Editing a minibinder against a YmaF family protein

The target is a YmaF family protein from Bacillota, or possibly one domain of it.

Target sequence: MSDCDGHSQKRIVTQTHVHEFLGSVMNPEQKVEPHNHRFAGISSEAIFVEGGHVHEIFTNIDFYESHLHELGVRTGLQIPVGNNRHVHFAYGTTTFNFNHDHNFQFATLIDDPIGED

The site lies mostly on beta strands, which carry Ile79, Val81, Phe89, Tyr91 and Gln105, with Met26 and Leu109 in loops. The binder is a helical protein of 72 residues.

Starting sequence: QGFSLDETYREWERAFDRRARREGRSGRARRILRMLFEGLVRDPEVRERMRNREFRRMMRDNAIALAFRLAQ

This is the structural model for those sequences.
């Protein structure tokens, strides 16, 4: 069953996967010292929607113990990049902490299948 | 009239070519860039956000970087 017949393309429902991501936020637009943060992690499993699927990404973004922001976003739909692999783009704004927030725009890496029944 | 997908992709190709002269030519990276562009612009919300010049420039630059990364 898990090895499916060879014609089950676009069977997102029967396969789950995650994406690794890494990126950095942009400098704040508020009147604070310019700075940014880097982040990396692993997305949620696929969430099926009209047109395919998306993922949720939640991570803390922290440079030093002096302040924290959180990043929470739903990605856009899958974008095929060949070899039956795909990526997603995400855009948004971090939580507002310490009198500023950060805009961000990043892409995930390719899908990383997880073999679960 | 204003926003043309063909003209926008030609701008992406020019930016890609400039980077390729520094980084080395890659046919695979170019093919991936096309796939990224086509996937992104299918979404009406992305097309609307691309009316903003800064968003459009950042998306172009991110897509080019990703294309080179994925081609390795």

All structures and binding outcomes here are computed, not measured. Each variant is made from the current lead, the best design so far, and compared with it. Edits are always to the binder, and residues with three-letter names are the target's unless marked otherwise.

The first variant changes methionine 58 to tryptophan and leucine 70 to arginine, both in helix 4. The methionine rests on Met26, the leucine on Val81 and Ile110. With these edits, engagement will likely be greatly impaired. No reliable bound arrangement emerges. Either a bulky ring or a charge against nonpolar side chains could be responsible.

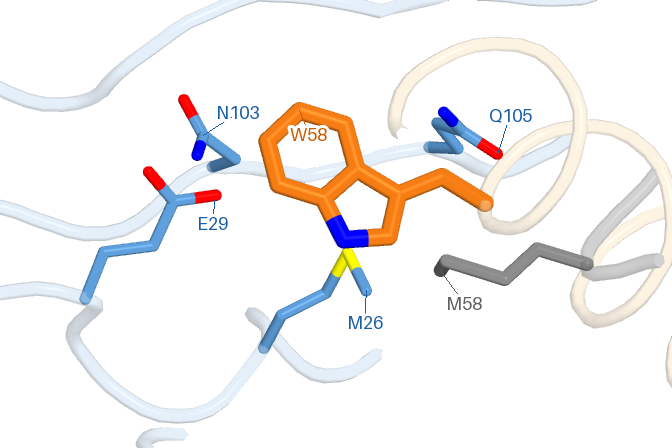
Methionine 58 to tryptophan, with the old side chain gray, the new one orange, and target Met26, Glu29, Asn103 and Gln105 blue. Throughout, dashed lines are the polar contacts of just the one model drawn; the discussion ignores those that don't recur across predictions.

In helix 2, leucine 36 to threonine and leucine 40 to methionine come together. The former leucine touches Val81, the latter Ile79 and Phe89. Once edited, the binder is expected to grip far more loosely. Its placement becomes uncertain, perhaps because polar threonine or flexible methionine covers this hydrophobic patch poorly.

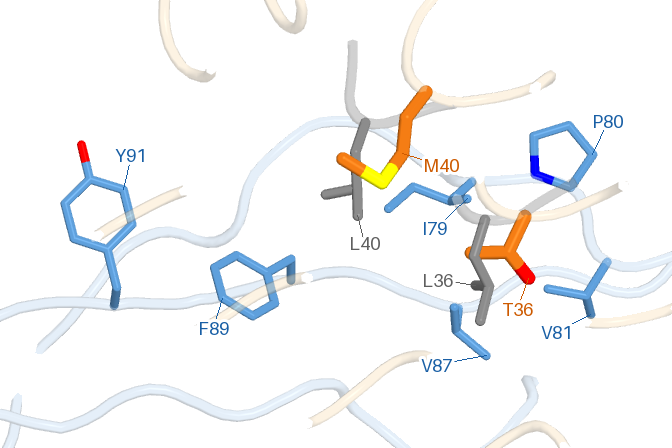
Leucine 36 to threonine and leucine 40 to methionine, with target Ile79, Val81 and Phe89.

Next are valine 46 to leucine, in helix 3 against Tyr91, and asparagine 62 to leucine, in helix 4, where the asparagine hydrogen bonds to Gln105. The variant shows essentially unchanged predicted binding and is not kept. Leucine 46 adds Phe89, and leucine 62 meets Phe89, Phe106 and Ala107. Contacts also shift elsewhere, but new nonpolar packing may offset the lost hydrogen bonds.

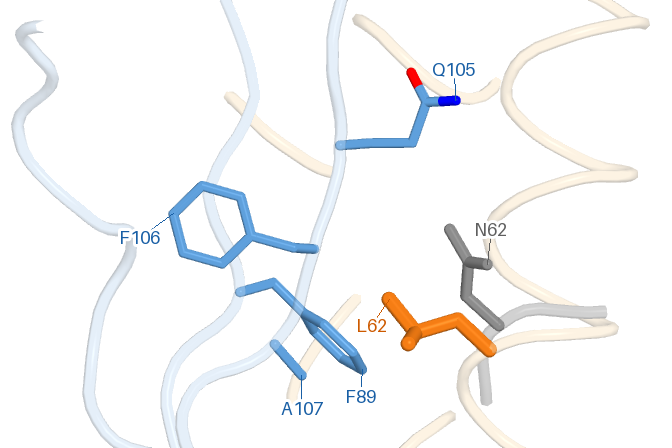
Asparagine 62 to leucine, with target Phe89, Gln105, Phe106 and Ala107.

Methionine 58 to leucine, on its own, alters the side chain lying against Met26. If the binder takes on this edit, engagement will likely be severely impaired. No dependable complex is modelled, suggesting that this position needs methionine's long, unbranched shape as well as its hydrophobicity.

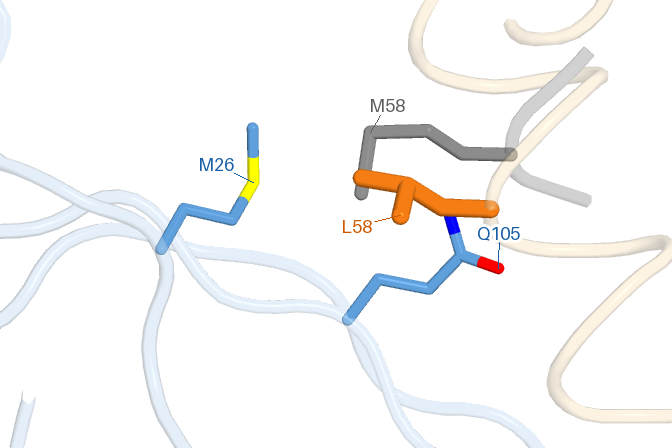
Methionine 58 to leucine, with target Met26 and Gln105.

Leucine 40 to tyrosine is paired with phenylalanine 55 to tryptophan. The leucine touches Ile79 and Phe89, and the phenylalanine, in helix 4, touches Tyr91. Once both edits are made, the predicted grip is far tighter, and this variant becomes the current lead. Tyrosine keeps leucine's partners. Tryptophan lies against Met26, Phe89 and Gln105, with a backbone hydrogen bond to Gln105, and binder Asp43 now meets Tyr91. Binder Leu36 loses Val81, and binder Asn62 its bond to the Gln105 backbone. The larger rings plausibly fill the interface better, though neither can be credited alone.

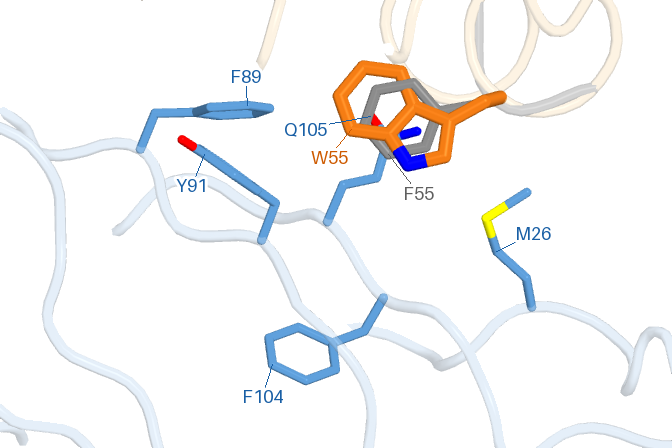
Phenylalanine 55 to tryptophan, with target Met26, Phe89, Tyr91 and Gln105.

Aspartate 61 to glutamate lengthens a helix 4 residue that has no lasting target contact. The variant shows improved predicted binding and becomes the current lead. Glutamate has no regular partner either, so contacts do not explain the gain. Its greater preference for helices may help.

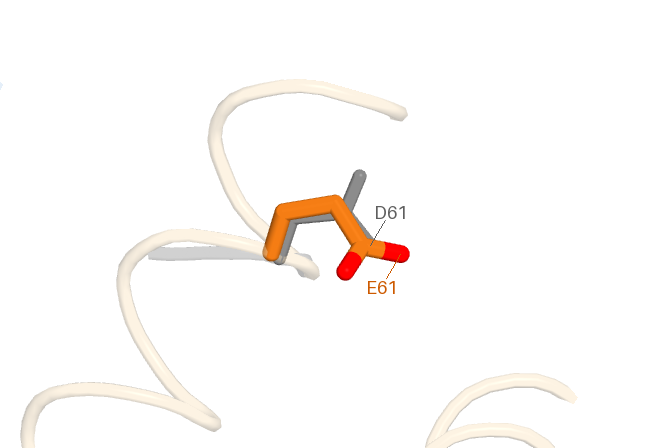
Aspartate 61 to glutamate, with no target residue near enough to draw.

Glutamate 54 to isoleucine replaces a helix 4 residue resting on Met26. With this edit, engagement will likely be greatly impaired. Isoleucine only grazes Met26, perhaps because its branched side chain lacks glutamate's reach.

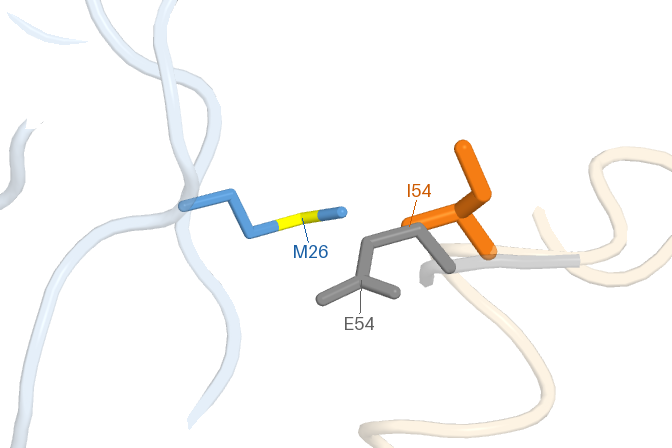
Glutamate 54 to isoleucine, with target Met26.

Tyrosine 40 to histidine comes with asparagine 52 to aspartate. The tyrosine covers Ile79 and Phe89, while the asparagine, in a loop, brushes Glu29. The edited binder is predicted to grip far more loosely. Histidine retains only Phe89, and aspartate has no stable contact. A smaller, more polar ring could be costly, as could a negative charge near Glu29.

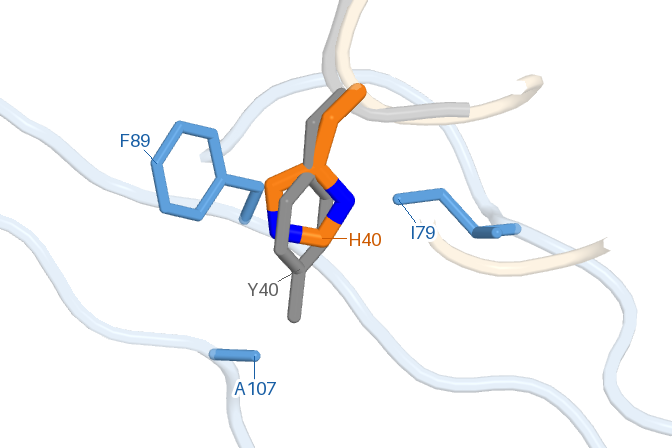
Tyrosine 40 to histidine, with target Ile79, Phe89 and Ala107.

Glycine 39 to alanine and tyrosine 40 to leucine alter neighbors in helix 2. The glycine grazes Ile79, and the tyrosine sits on Ile79 and Phe89. The variant shows sharply reduced predicted binding and cannot be placed reliably. Losing the ring may remove useful packing, or the added methyl group may crowd Ile79.

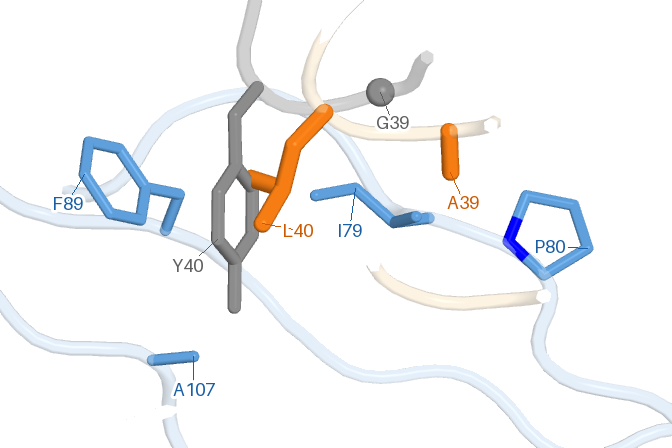
Glycine 39 to alanine and tyrosine 40 to leucine, with target Ile79, Pro80 and Phe89.

Arginine 49 to aspartate, in helix 3 against Tyr91, is combined with arginine 69 to lysine, in helix 4 against Leu109. If the binder takes on both, engagement will likely be much weaker. Lysine keeps Leu109 and binder Leu36 regains Val81, but aspartate scarcely reaches Tyr91. Losing the long side chain beside that ring is a plausible cause, though it is not tested alone.

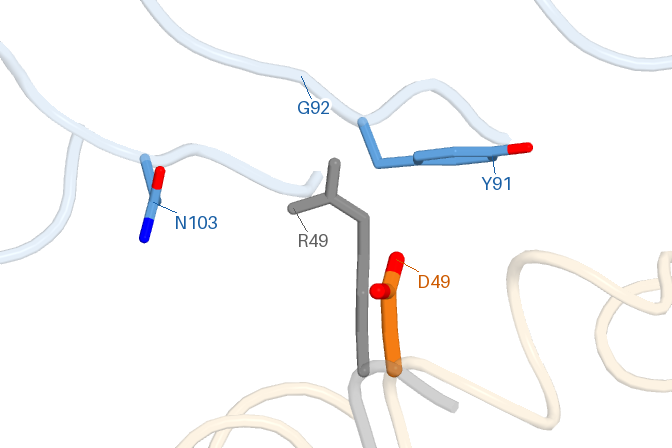
Arginine 49 to aspartate, with target Tyr91, Gly92 and Asn103.

Asparagine 52 to valine changes the loop residue that brushes Glu29. Once this edit is made, the predicted grip is looser. Valine finds no steady partner, and helix 4 contacts shift. Binder Trp55 trades Phe89 and its Gln105 hydrogen bond for Asn103 and Phe104, binder Met58 loses Met26, and binder Met59 gains Phe89. The loop may therefore help position that helix.

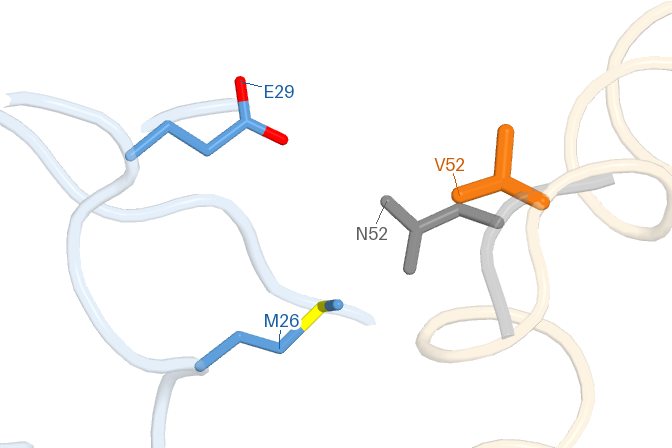
Asparagine 52 to valine, with target Met26 and Glu29.

Methionine 59 to leucine alters a helix 4 residue with a backbone hydrogen bond to Gln105. The variant shows about the same predicted binding and is not carried forward. Leucine keeps the bond and settles against Phe89 and Gln105, but binder Glu54 loses Met26 and binder Met58 loses Gln105. Gains and losses seem to cancel.

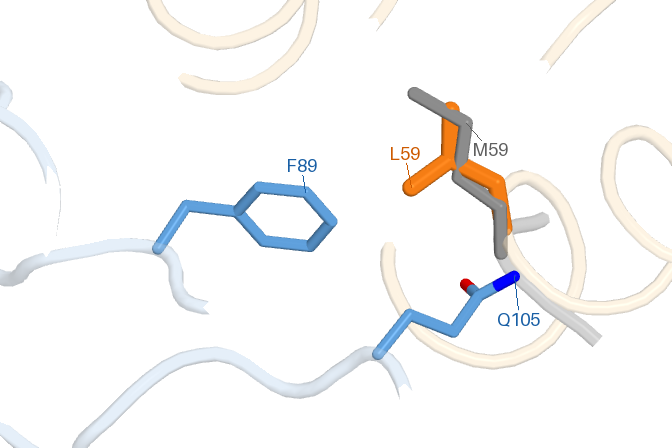
Methionine 59 to leucine, with target Phe89 and Gln105.

Valine 46 to alanine accompanies methionine 59 to glutamine. In the current lead, the valine touches Phe89 and Tyr91, and the methionine has its backbone bond to Gln105. With both edits, engagement will likely be greatly impaired. No convincing complex results. Alanine may leave a gap beside the rings, or glutamine may be too polar for its surroundings.

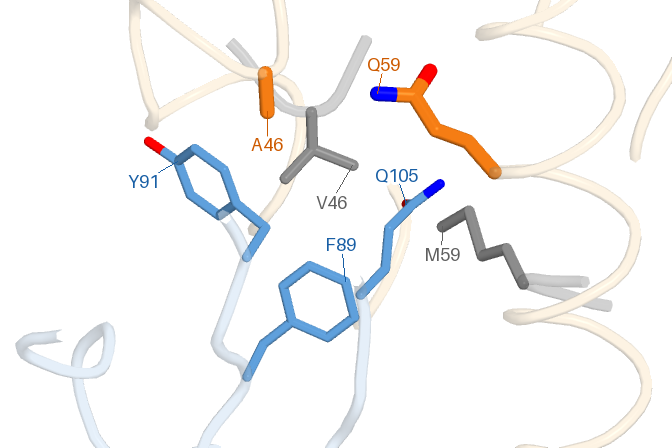
Valine 46 to alanine and methionine 59 to glutamine, with target Phe89, Tyr91 and Gln105.

Valine 46 to phenylalanine, at the Phe89 and Tyr91 contact, is tried with asparagine 52 to aspartate, beside Glu29. Once edited, the binder is expected to grip far more loosely. Phenylalanine holds no lasting contact, aspartate sits near the like charge of Glu29, and helix 4 contacts rearrange. Poor fit and repulsion could both contribute.

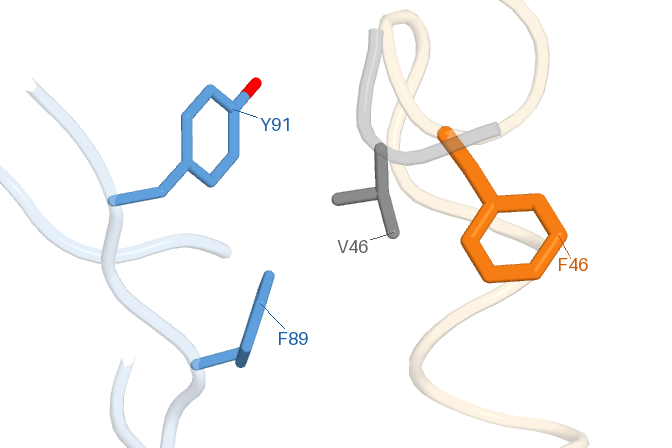
Valine 46 to phenylalanine, with target Phe89 and Tyr91.

Aspartate 43 to phenylalanine is paired with leucine 66 to asparagine. The loop aspartate lies against Tyr91 and hydrogen bonds to it, while the helix 4 leucine skims Ala107, Thr108 and Leu109. The variant shows greatly reduced predicted binding, with no trustworthy placement. Phenylalanine's side chain cannot supply that bond, and asparagine suits helices poorly, so either may be at fault.

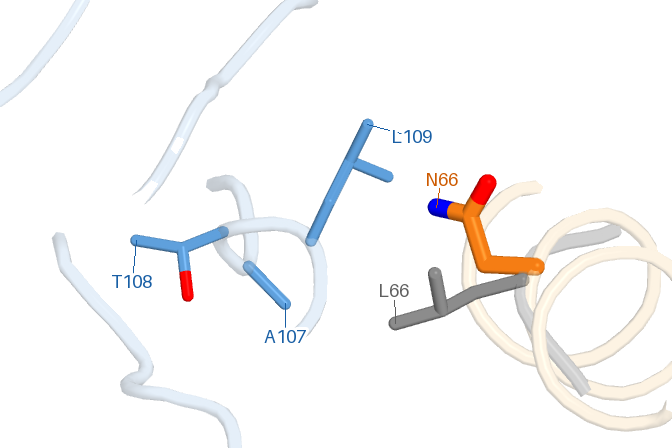
Leucine 66 to asparagine, with target Ala107, Thr108 and Leu109.

Arginine 42 to lysine, at a helix 2 position without a regular partner, joins valine 46 to phenylalanine, against Phe89 and Tyr91. If the binder takes on these edits, engagement will likely be much weaker. Neither new residue holds a target contact, although binder Leu36 and Met59 gain some. Phenylalanine again loses valine's packing, suggesting it is too large here.

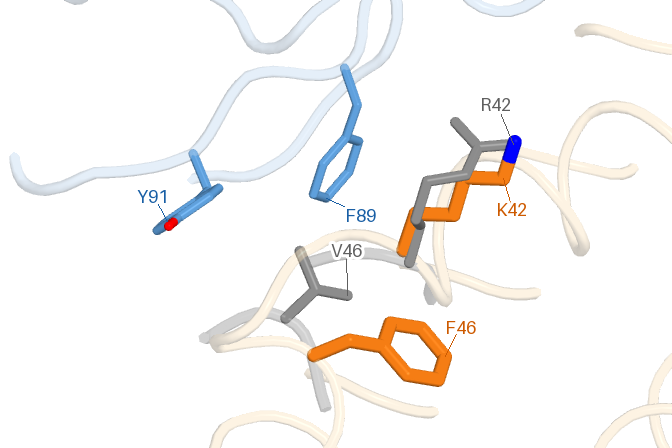
Arginine 42 to lysine and valine 46 to phenylalanine, with target Phe89 and Tyr91.

Isoleucine 32 to valine, in helix 2 against Val81, comes with methionine 58 to tyrosine, against Met26 and Gln105. Once both are made, the predicted grip is far looser. The bound arrangement is uncertain. This fits a preference for methionine at 58, although shortening residue 32 may also matter.

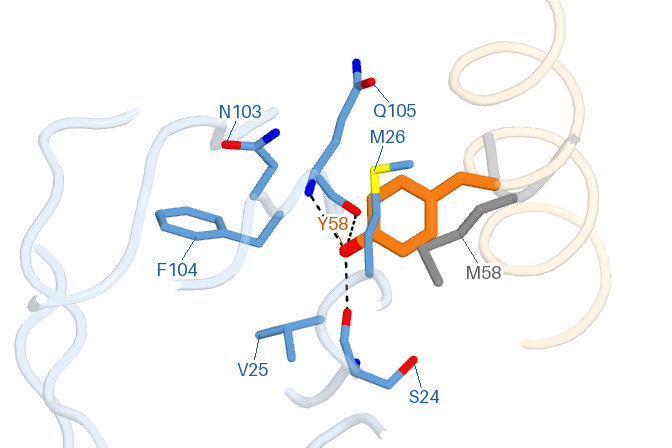
Methionine 58 to tyrosine, with target Ser24, Met26 and Gln105.

The best design overall carries leucine 40 to tyrosine, phenylalanine 55 to tryptophan and aspartate 61 to glutamate. It is predicted to bind far better than the start, with a confidently modelled interface.

Final sequence: QGFSLDETYREWERAFDRRARREGRSGRARRILRMLFEGYVRDPEVRERMRNREWRRMMRENAIALAFRLAQ

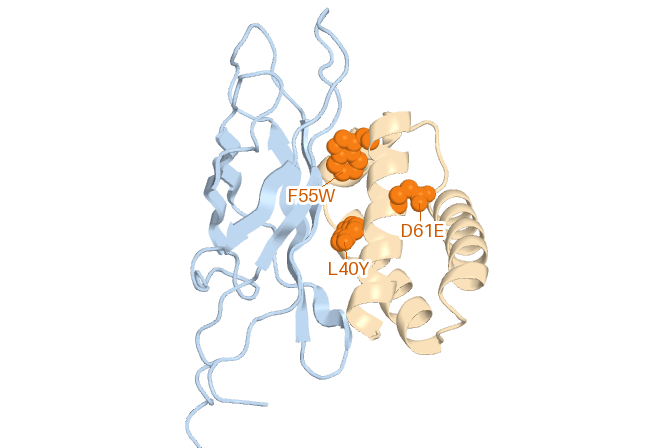
The final complex, with the target pale blue, the binder pale orange and the changed side chains as orange spheres.

The predictions favor a binder that covers the target's nonpolar side chains with closely fitting shapes. Binder Tyr40 and Trp55, introduced together, share Phe89 and extend to Ile79, Met26 and Gln105. Binder Asp43, Glu45, Val46 and Arg49 surround Tyr91, supplying a hydrogen bond and packing, and position 46 appears to suit a medium aliphatic side chain. Near Met26, long, flexible side chains are favored, as in binder Glu54 and Met58, while position 59 accepts methionine or leucine. Hydrophobic binder residues Ile32, Met35 and Leu70 cover Val81, and binder Arg69 reaches Leu109. Outside the main contacts, glutamate is favored at binder position 61 and asparagine at 52.

Single edits argue against giving the binder valine at 52, isoleucine at 54 or leucine at 58. With less certainty, because the edits come in pairs, the predictions also disfavor aromatic rings at 46 or 58, smaller side chains at 40, 46 or 49, polar replacements at hydrophobic contacts, and negative charge near the target's Glu29.